Design review of a minibinder against a Bacillaceae DinB family protein

Target, a DinB family protein from Bacillaceae: MNKNFLNYHFWATNKVLDHLGTLPEGILSKEIPNVFPSILKTLEHLYAVESMWIQRIQGNNLSAFPEITFQNIPQAREAFSEVHSQYLAASNTEDNKLIYYQNTKGQMFCSQLWDIFIHIVNHGTYHRGNITSMLRQLGEKGISTDFIIYLRESHDKGI

Starting binder: MRRVRLEDLSDEQVLFYFLALQYYANHGEPASPEAAEILGNLAAWSPEELEAFFERLSRIFRR

Folding the sequences together gives this model.
């Protein structure tokens, strides 16, 4: 399994959080037209989906979609760091095992472990785009998260 | 008029969705009118439909 795609996503998420941490909190909660009504709500959704999937990977069935409210960027960073550590631990295997889980309606599904990793990466890419779109609507700078930038930074740090 | 359903897309079209997402993530806007339509489809899908799209994309990457 190629961990670079997963590590890229975590790096890109941290780049977003770094930038958002430089902005006034009022900007983060400002309601504007988009898939979710604010940057903060988009972050909360992103975290909730990642939290749901790591619970499924660990064998825990959720009866409801996780609810989370972030008070500030440092809290969000701590939450993402914890869940990303769990993904990295789960990725430390050569076994692309089947993960069995239930949706909130109790229907049973299964997915290959590495397909779940690709899933959360692409889901994160979509919402990173939504956050960047909201930043542009608010007159703020976007965030550079090109994969080649990640590769250059990882090479420089020996990752 | 029918909205676009995931099962109506070829694998090539789904891969184009992936490329559109990469540009969108970095620029916050679509690269083209075709990419804008794709983002509109994603935004119109239910959470369950979006999950199915990402699962299909994962399976395409495996091939």
């Amino acid at each position: 399994m190629n961990k670079n795609f997963l590590n890229y996503h975590f790096w890109a998420t941290n780049k977003v959080l770094d930038h958002l941490g430089t902005l006034p909190e009022g900007i983060l909660s400002k309601e504007i037209p988009n898939v979710f009504p604010s940057i903060l709500k988009t972050l909360e959704h992103l975290y909730a989906v990642e939290s749901m999937w790591i619970q499924r990977i660990q064998g825990n069935n959720l009866s409801a979609f996780p609810e989370i409210t972030f008070q500030n960027i440092p809290q969000a960073r701590e939450a993402f760091s914890e869940v990303h550590s769990q993904y990295l631990a789960a990725s430390n295997t050569e076994d692309n095992k089947l993960i069995y889980y239930q949706n909130t309606k109790g229907q049973m599904f299964c997915s290959q472990l590495w397909d779940i990793f690709i899933h959360i990466v692409n889901h994160g890419t979509y919402h990173r785009g939504n956050i960047t779109s909201m930043l542009r609507q608010l007159g703020e700078k976007g965030i550079s998260t090109d994969f080649i930038i990640y590769l250059r930074e990882s090479h420089d740090k020996g990752i | 008029m029918r909205r676009v359903r995931l099962e109506d897309l070829s694998d090539e079209q789904v891969l184009f969705y992936f490329l559109a997402l990469q540009y969108y993530a970095n620029h916050g806007e679509p690269a083209s009118p075709e990419a804008a339509e794709i983002l509109g489809n994603l935004a119109a899908w239910s959470p369950e439909e979006l999950e199915a799209f990402f699962e299909r994309l994962s399976r395409i990457f495996r091939r």

Nothing here has been measured, and all structures and effects on binding are computed predictions.

1. The binder mutations A25I+E51I make predicted binding much weaker. In the starting design, A25 in helix 1 rests against target T125 and its backbone hydrogen-bonds to target T132, while E51 in helix 3 lies against target H119. The variant cannot be placed reliably. Crowding at 25 or lost polarity at 51 could be responsible, and the starting design remains the incumbent.

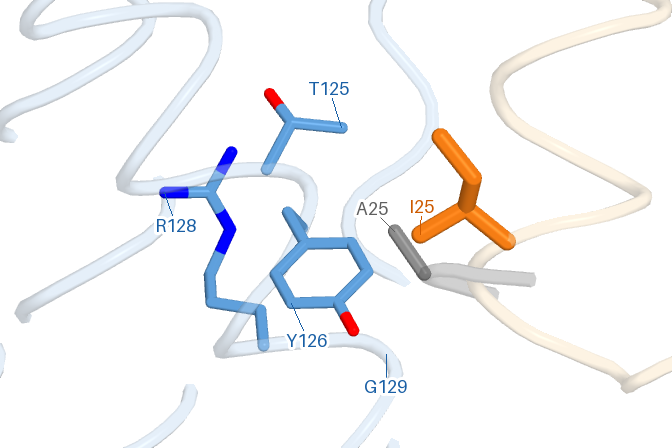
A25I beside target T125, Y126 and G129, with the old side chain gray, the new one orange and target residues blue. Only one of the repeated predictions is pictured each time, with dashes for its possible hydrogen bonds; some don't hold up in repeat predictions, and the text doesn't count them.

2. With R62Y, computed binding goes down sharply. R62, in helix 3, forms a salt bridge with target D115 and a hydrogen bond to target Q112. Tyrosine has no positive charge to offer the aspartate, which may be why no dependable binding mode emerges.

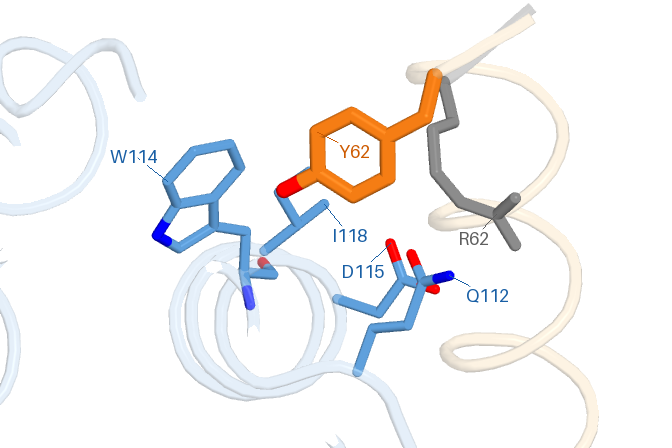
R62Y laid onto the earlier pose, near target Q112, W114 and D115.

3. E51Q+R62K is predicted to be strongly deleterious. Glutamine removes the charge next to target H119, and lysine keeps the charge facing target D115 but lacks arginine's broad hydrogen-bonding group. The complex is too uncertain to show which change matters.

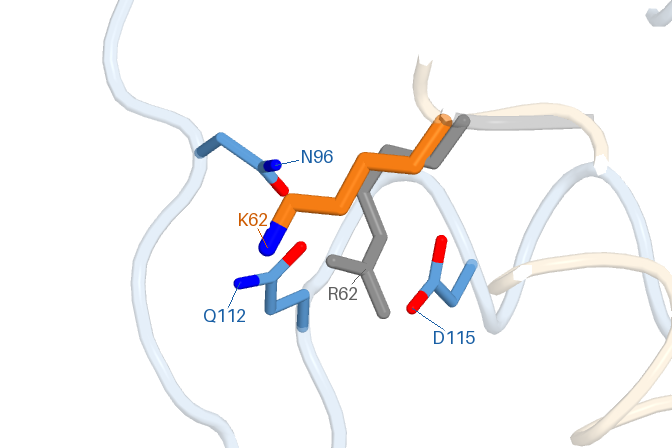
R62K superimposed on the earlier pose, with target N96, Q112 and D115.

4. L21W greatly decreases predicted affinity. The leucine, in helix 1, sits against target Y126, whereas the tryptophan variant finds no convincing placement. An indole ring may be too large for this space.

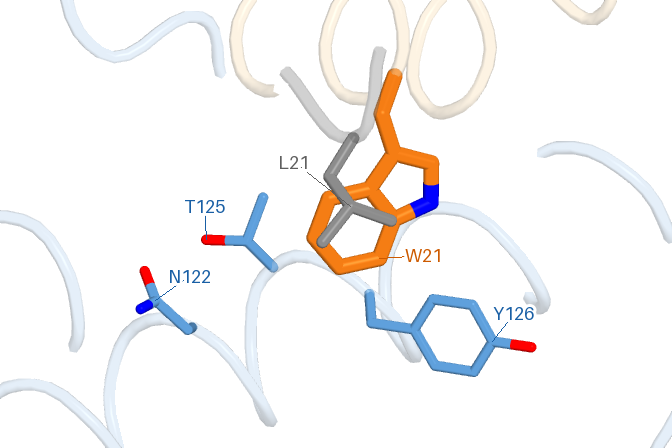
L21W with target N122, T125 and Y126.

5. L21I greatly increases predicted affinity. Isoleucine keeps the contact with target Y126 and also reaches target T125. It has the same volume as leucine but branches closer to the backbone, so the gain probably comes from a better fit of shape against the target helix. This design becomes the incumbent.

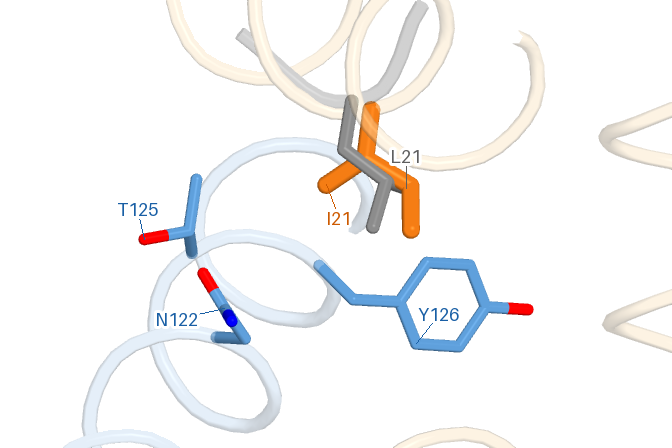
L21I with target N122, T125 and Y126.

6. After I21L+L39M, predicted binding is far weaker. The step gives up the isoleucine that meets target T125 and Y126 and alters L39, a helix 2 residue that only grazes Y126. The new contacts are uncertain. Given step 5, the reversion could explain the loss without any contribution from methionine.

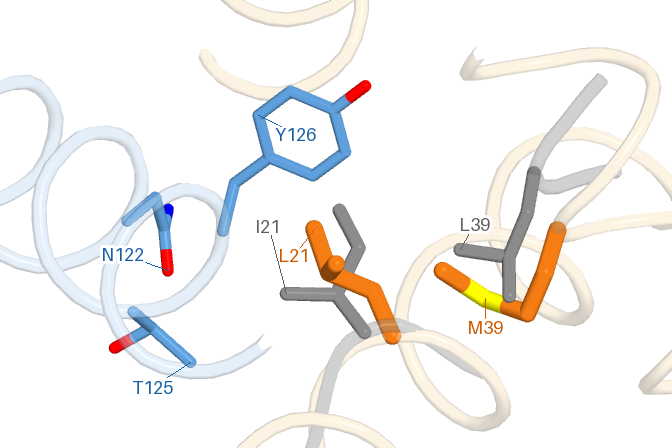
I21L+L39M near target N122, T125 and Y126.

7. L42N is predicted to diminish binding severely. L42, in helix 2, lies against the ring of target Y126, and the variant has no well-defined position on the target. A polar amide is presumably a poor cover for that aromatic surface.

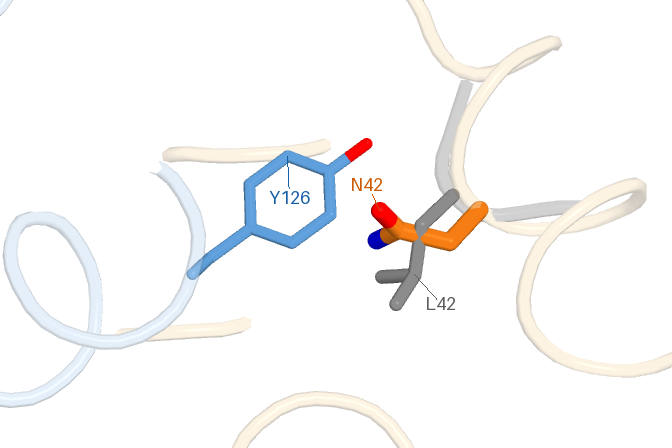
L42N laid onto the earlier pose, beside target Y126.

8. F54L sends computed binding down steeply. F54, in helix 3, spans target H119, N122, H123 and Y126, while leucine reaches only H119 and N122. Elsewhere, binder H27 and G28 lose their backbone hydrogen bonds to target R136 and S133, and binder E51 leaves target H119. The broad ring appears to help seat the whole binder.

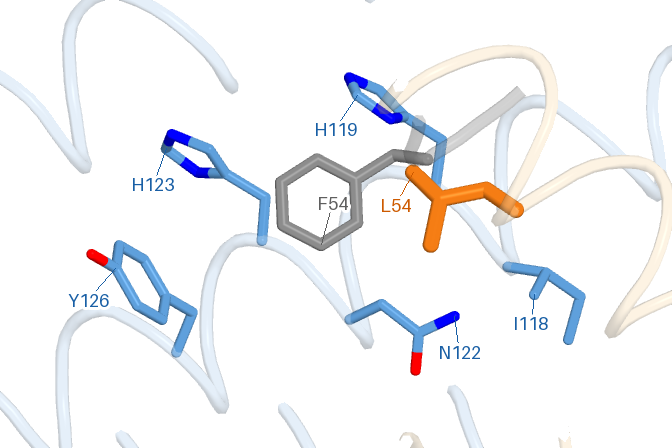
F54L among target H119, N122, H123 and Y126.

9. Predicted affinity decreases greatly with I21V+N26S. Valine still touches target T125 and Y126. N26, in helix 1, hydrogen-bonds to target T145 and D146 and nestles against D146; serine bonds to both but loses that packing. Each side chain is smaller, so a looser fit at either site is plausible.

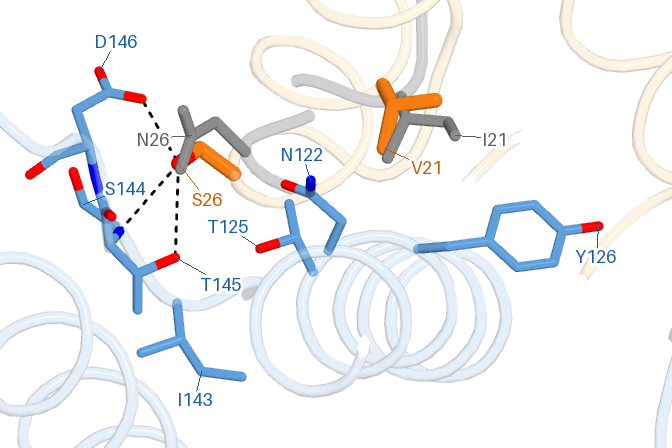
I21V+N26S with target T125, Y126, T145 and D146.

10. S58Q is predicted to be highly deleterious. S58, in helix 3, tucks against target D115 and I118 and hydrogen-bonds to the target backbone at D115 and H119. So close an approach probably leaves no room for glutamine, although there is no trustworthy structure of the variant complex to confirm this.

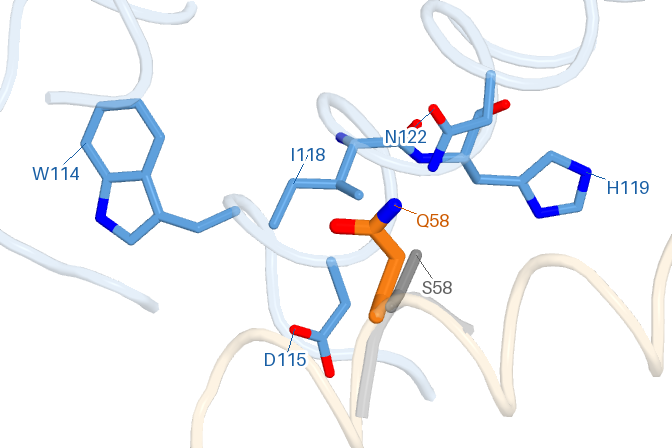
S58Q overlaid on the earlier pose, by target D115, I118 and H119.

11. N26R+S58Q gives much weaker predicted binding. Long side chains replace compact ones facing target T145 and D146 at one site and target D115 and I118 at the other, and the binder's placement becomes unclear. S58Q does comparable harm alone, so little can be learned about the arginine.

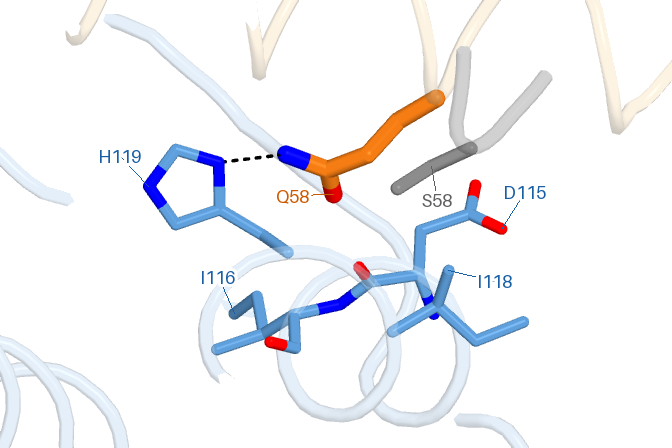
S58Q with target D115, I116, I118 and H119.

12. With E29A+L39R, computed binding drops a long way. Alanine cannot form the salt bridge from binder loop residue E29 to target R136, and arginine puts a charge at the edge of the hydrophobic contacts around target Y126. Either might explain why the variant lacks a reliable binding mode.

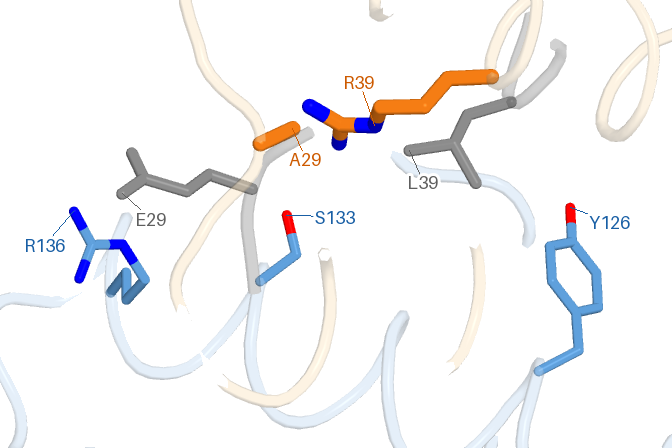
E29A+L39R laid onto the earlier pose, with target Y126, S133 and R136.

13. N26S+E51G is predicted to diminish binding greatly. Neither new residue keeps a consistent hold on the target, so their contacts with target T145, D146 and H119 disappear. The binder shifts, and its H27 and G28 lose their backbone hydrogen bonds. Because S26 does make contacts in step 9, its detachment here may follow from the shift or from glycine loosening helix 3.

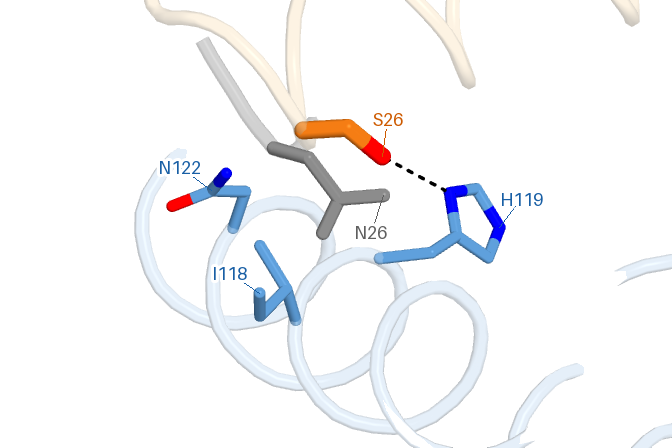
N26S with the old binder laid onto the new pose, showing target I118, H119 and N122.

14. E51D+E55L is predicted to boost binding. In helix 3, the shorter aspartate hydrogen-bonds to target H119, which E51 only leans on. E55 merely brushes target Y101 and H119, whereas leucine settles against target W53 and H119, rings that should suit a nonpolar neighbor. Either mutation could supply the gain, and both join L21I in the incumbent.

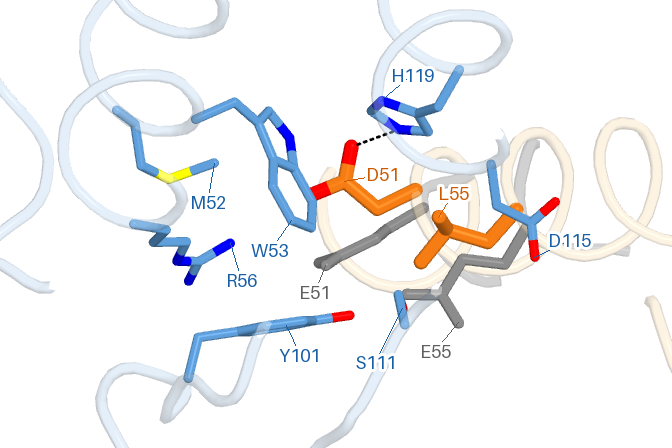
E51D+E55L near target W53, Y101 and H119.

15. R59Y makes predicted binding weaker. Both side chains only skim target D115 from helix 3, so direct contacts do not explain the result. The cost may be indirect, as binder L55 slips away from target W53 and binder R62 from target Q112.

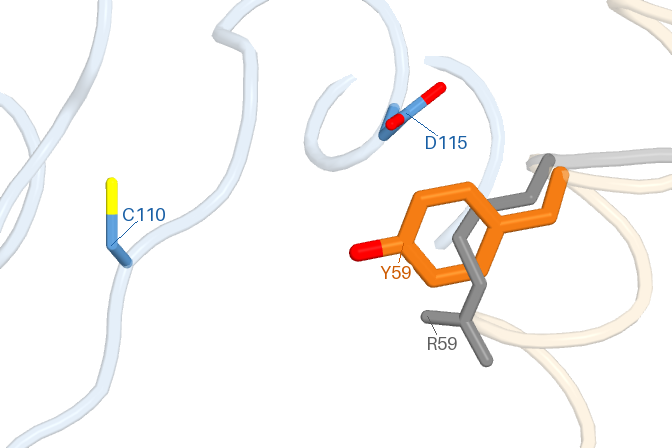
R59Y beside target C110 and D115.

16. Predicted affinity decreases sharply with I21L+L55E. Leucine at 21 keeps target Y126 but loses T125, and glutamate at 55 gives up target W53 and H119. Binder F54, S58 and R62 also shed contacts. Both mutations restore starting residues, and the retained D51 does not compensate for them.

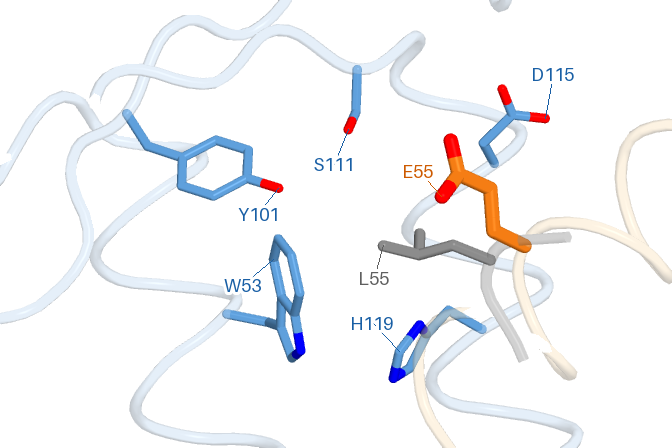
L55E with target W53, Y101 and H119.

17. Computed binding goes up with P47Q+S58A. P47, in helix 3, has no lasting contact, but glutamine hydrogen-bonds to target H45 and H123 and lies against target H45 and V49. Alanine at 58 stays close to target D115 and I118 without serine's hydrogen bonds. Binder D51 picks up target W53 as L55 trades it for target I116, while binder F54 and R62 no longer rest on target Y126 and Q112. The glutamine's new contacts are a plausible cause, though neither mutation is tested alone. Both enter the incumbent.

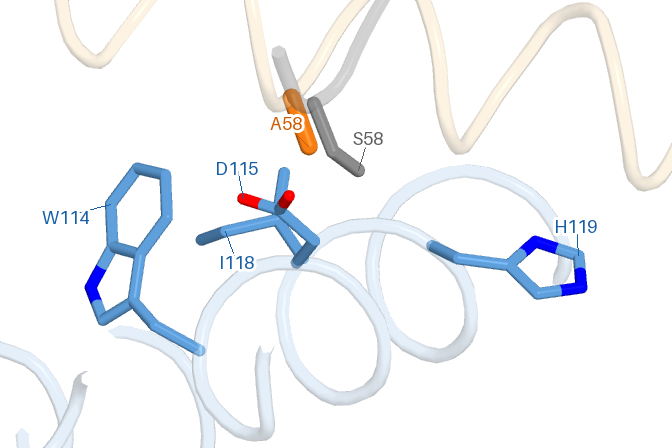
S58A among target W114, D115, I118 and H119.

18. L55A+R62K leaves predicted binding far weaker. In the incumbent, L55 covers target D115, I116 and H119, and R62 runs along target W114 and forms a salt bridge with D115. The variant cannot be positioned with confidence. Alanine offers much less nonpolar surface, and lysine may substitute poorly for arginine, but as in step 3 its effect is not isolated.

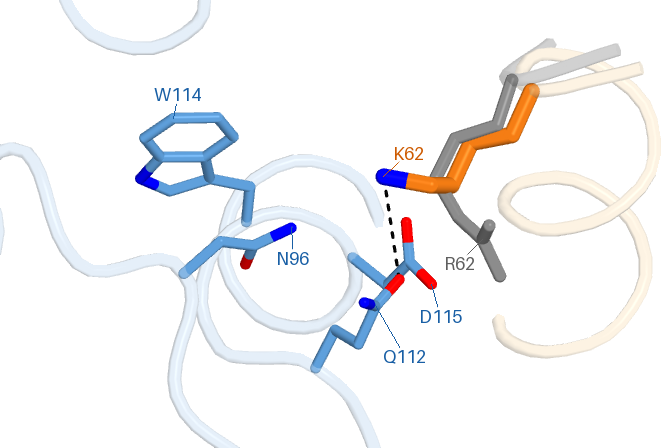
R62K near target Q112, W114 and D115.

19. L42F is predicted to be roughly neutral. Phenylalanine meets target Y126 as leucine does. Binder N26 gains a hydrogen bond to the backbone of target T145, while binder G28 loses its bond to target S133. Together with step 7, this suggests that position 42 depends more on hydrophobicity than on exact shape. The incumbent keeps leucine.

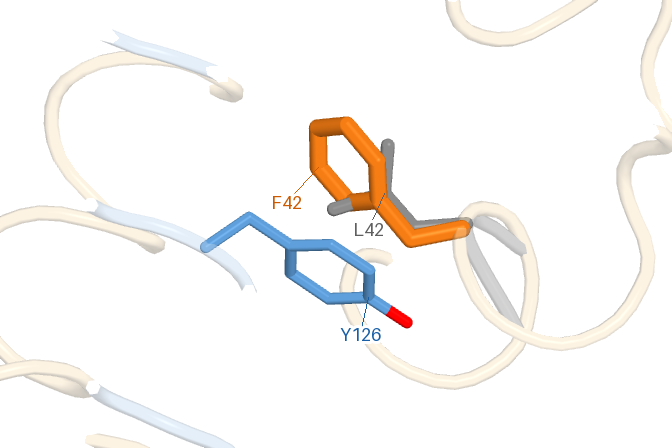
L42F beside target Y126.

The best design is the incumbent from step 17, carrying L21I+P47Q+E51D+E55L+S58A. Its predicted binding is far stronger than that of the starting design, and its interface is modelled with confidence.

Final binder: MRRVRLEDLSDEQVLFYFLAIQYYANHGEPASPEAAEILGNLAAWSQEELDAFFLRLARIFRR

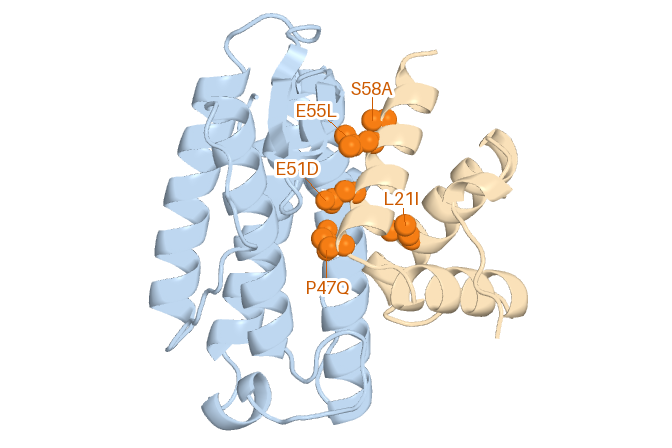
The whole final complex, with the target pale blue, the binder pale orange and side chains that differ from the start as orange spheres.

The predictions favor a binder that fits closely along the target's helical stretch from W114 to R136. Around target T125 and Y126, they prefer isoleucine at binder position 21 and a hydrophobic residue, leucine or phenylalanine, at 42. They also favor the aromatic F54 across target H119, N122 and H123, and R62 opposite target D115. Each of these preferences is supported by a single mutation.

Evidence from paired mutations is less certain. It favors glutamine at 47 toward target H45 and H123, aspartate at 51 and leucine at 55 around target H119, and a small residue at 58. It also supports keeping N26 by target D146 and E29 by target R136. Binder F18, Y24, E48, L57 and F61 make contacts too, but their preferences are untested.

The changes the predictions most clearly disfavor are tryptophan at 21, glutamine at 58, polar asparagine at 42, the smaller leucine at 54, and tyrosine in place of arginine at 62 or, less severely, at 59.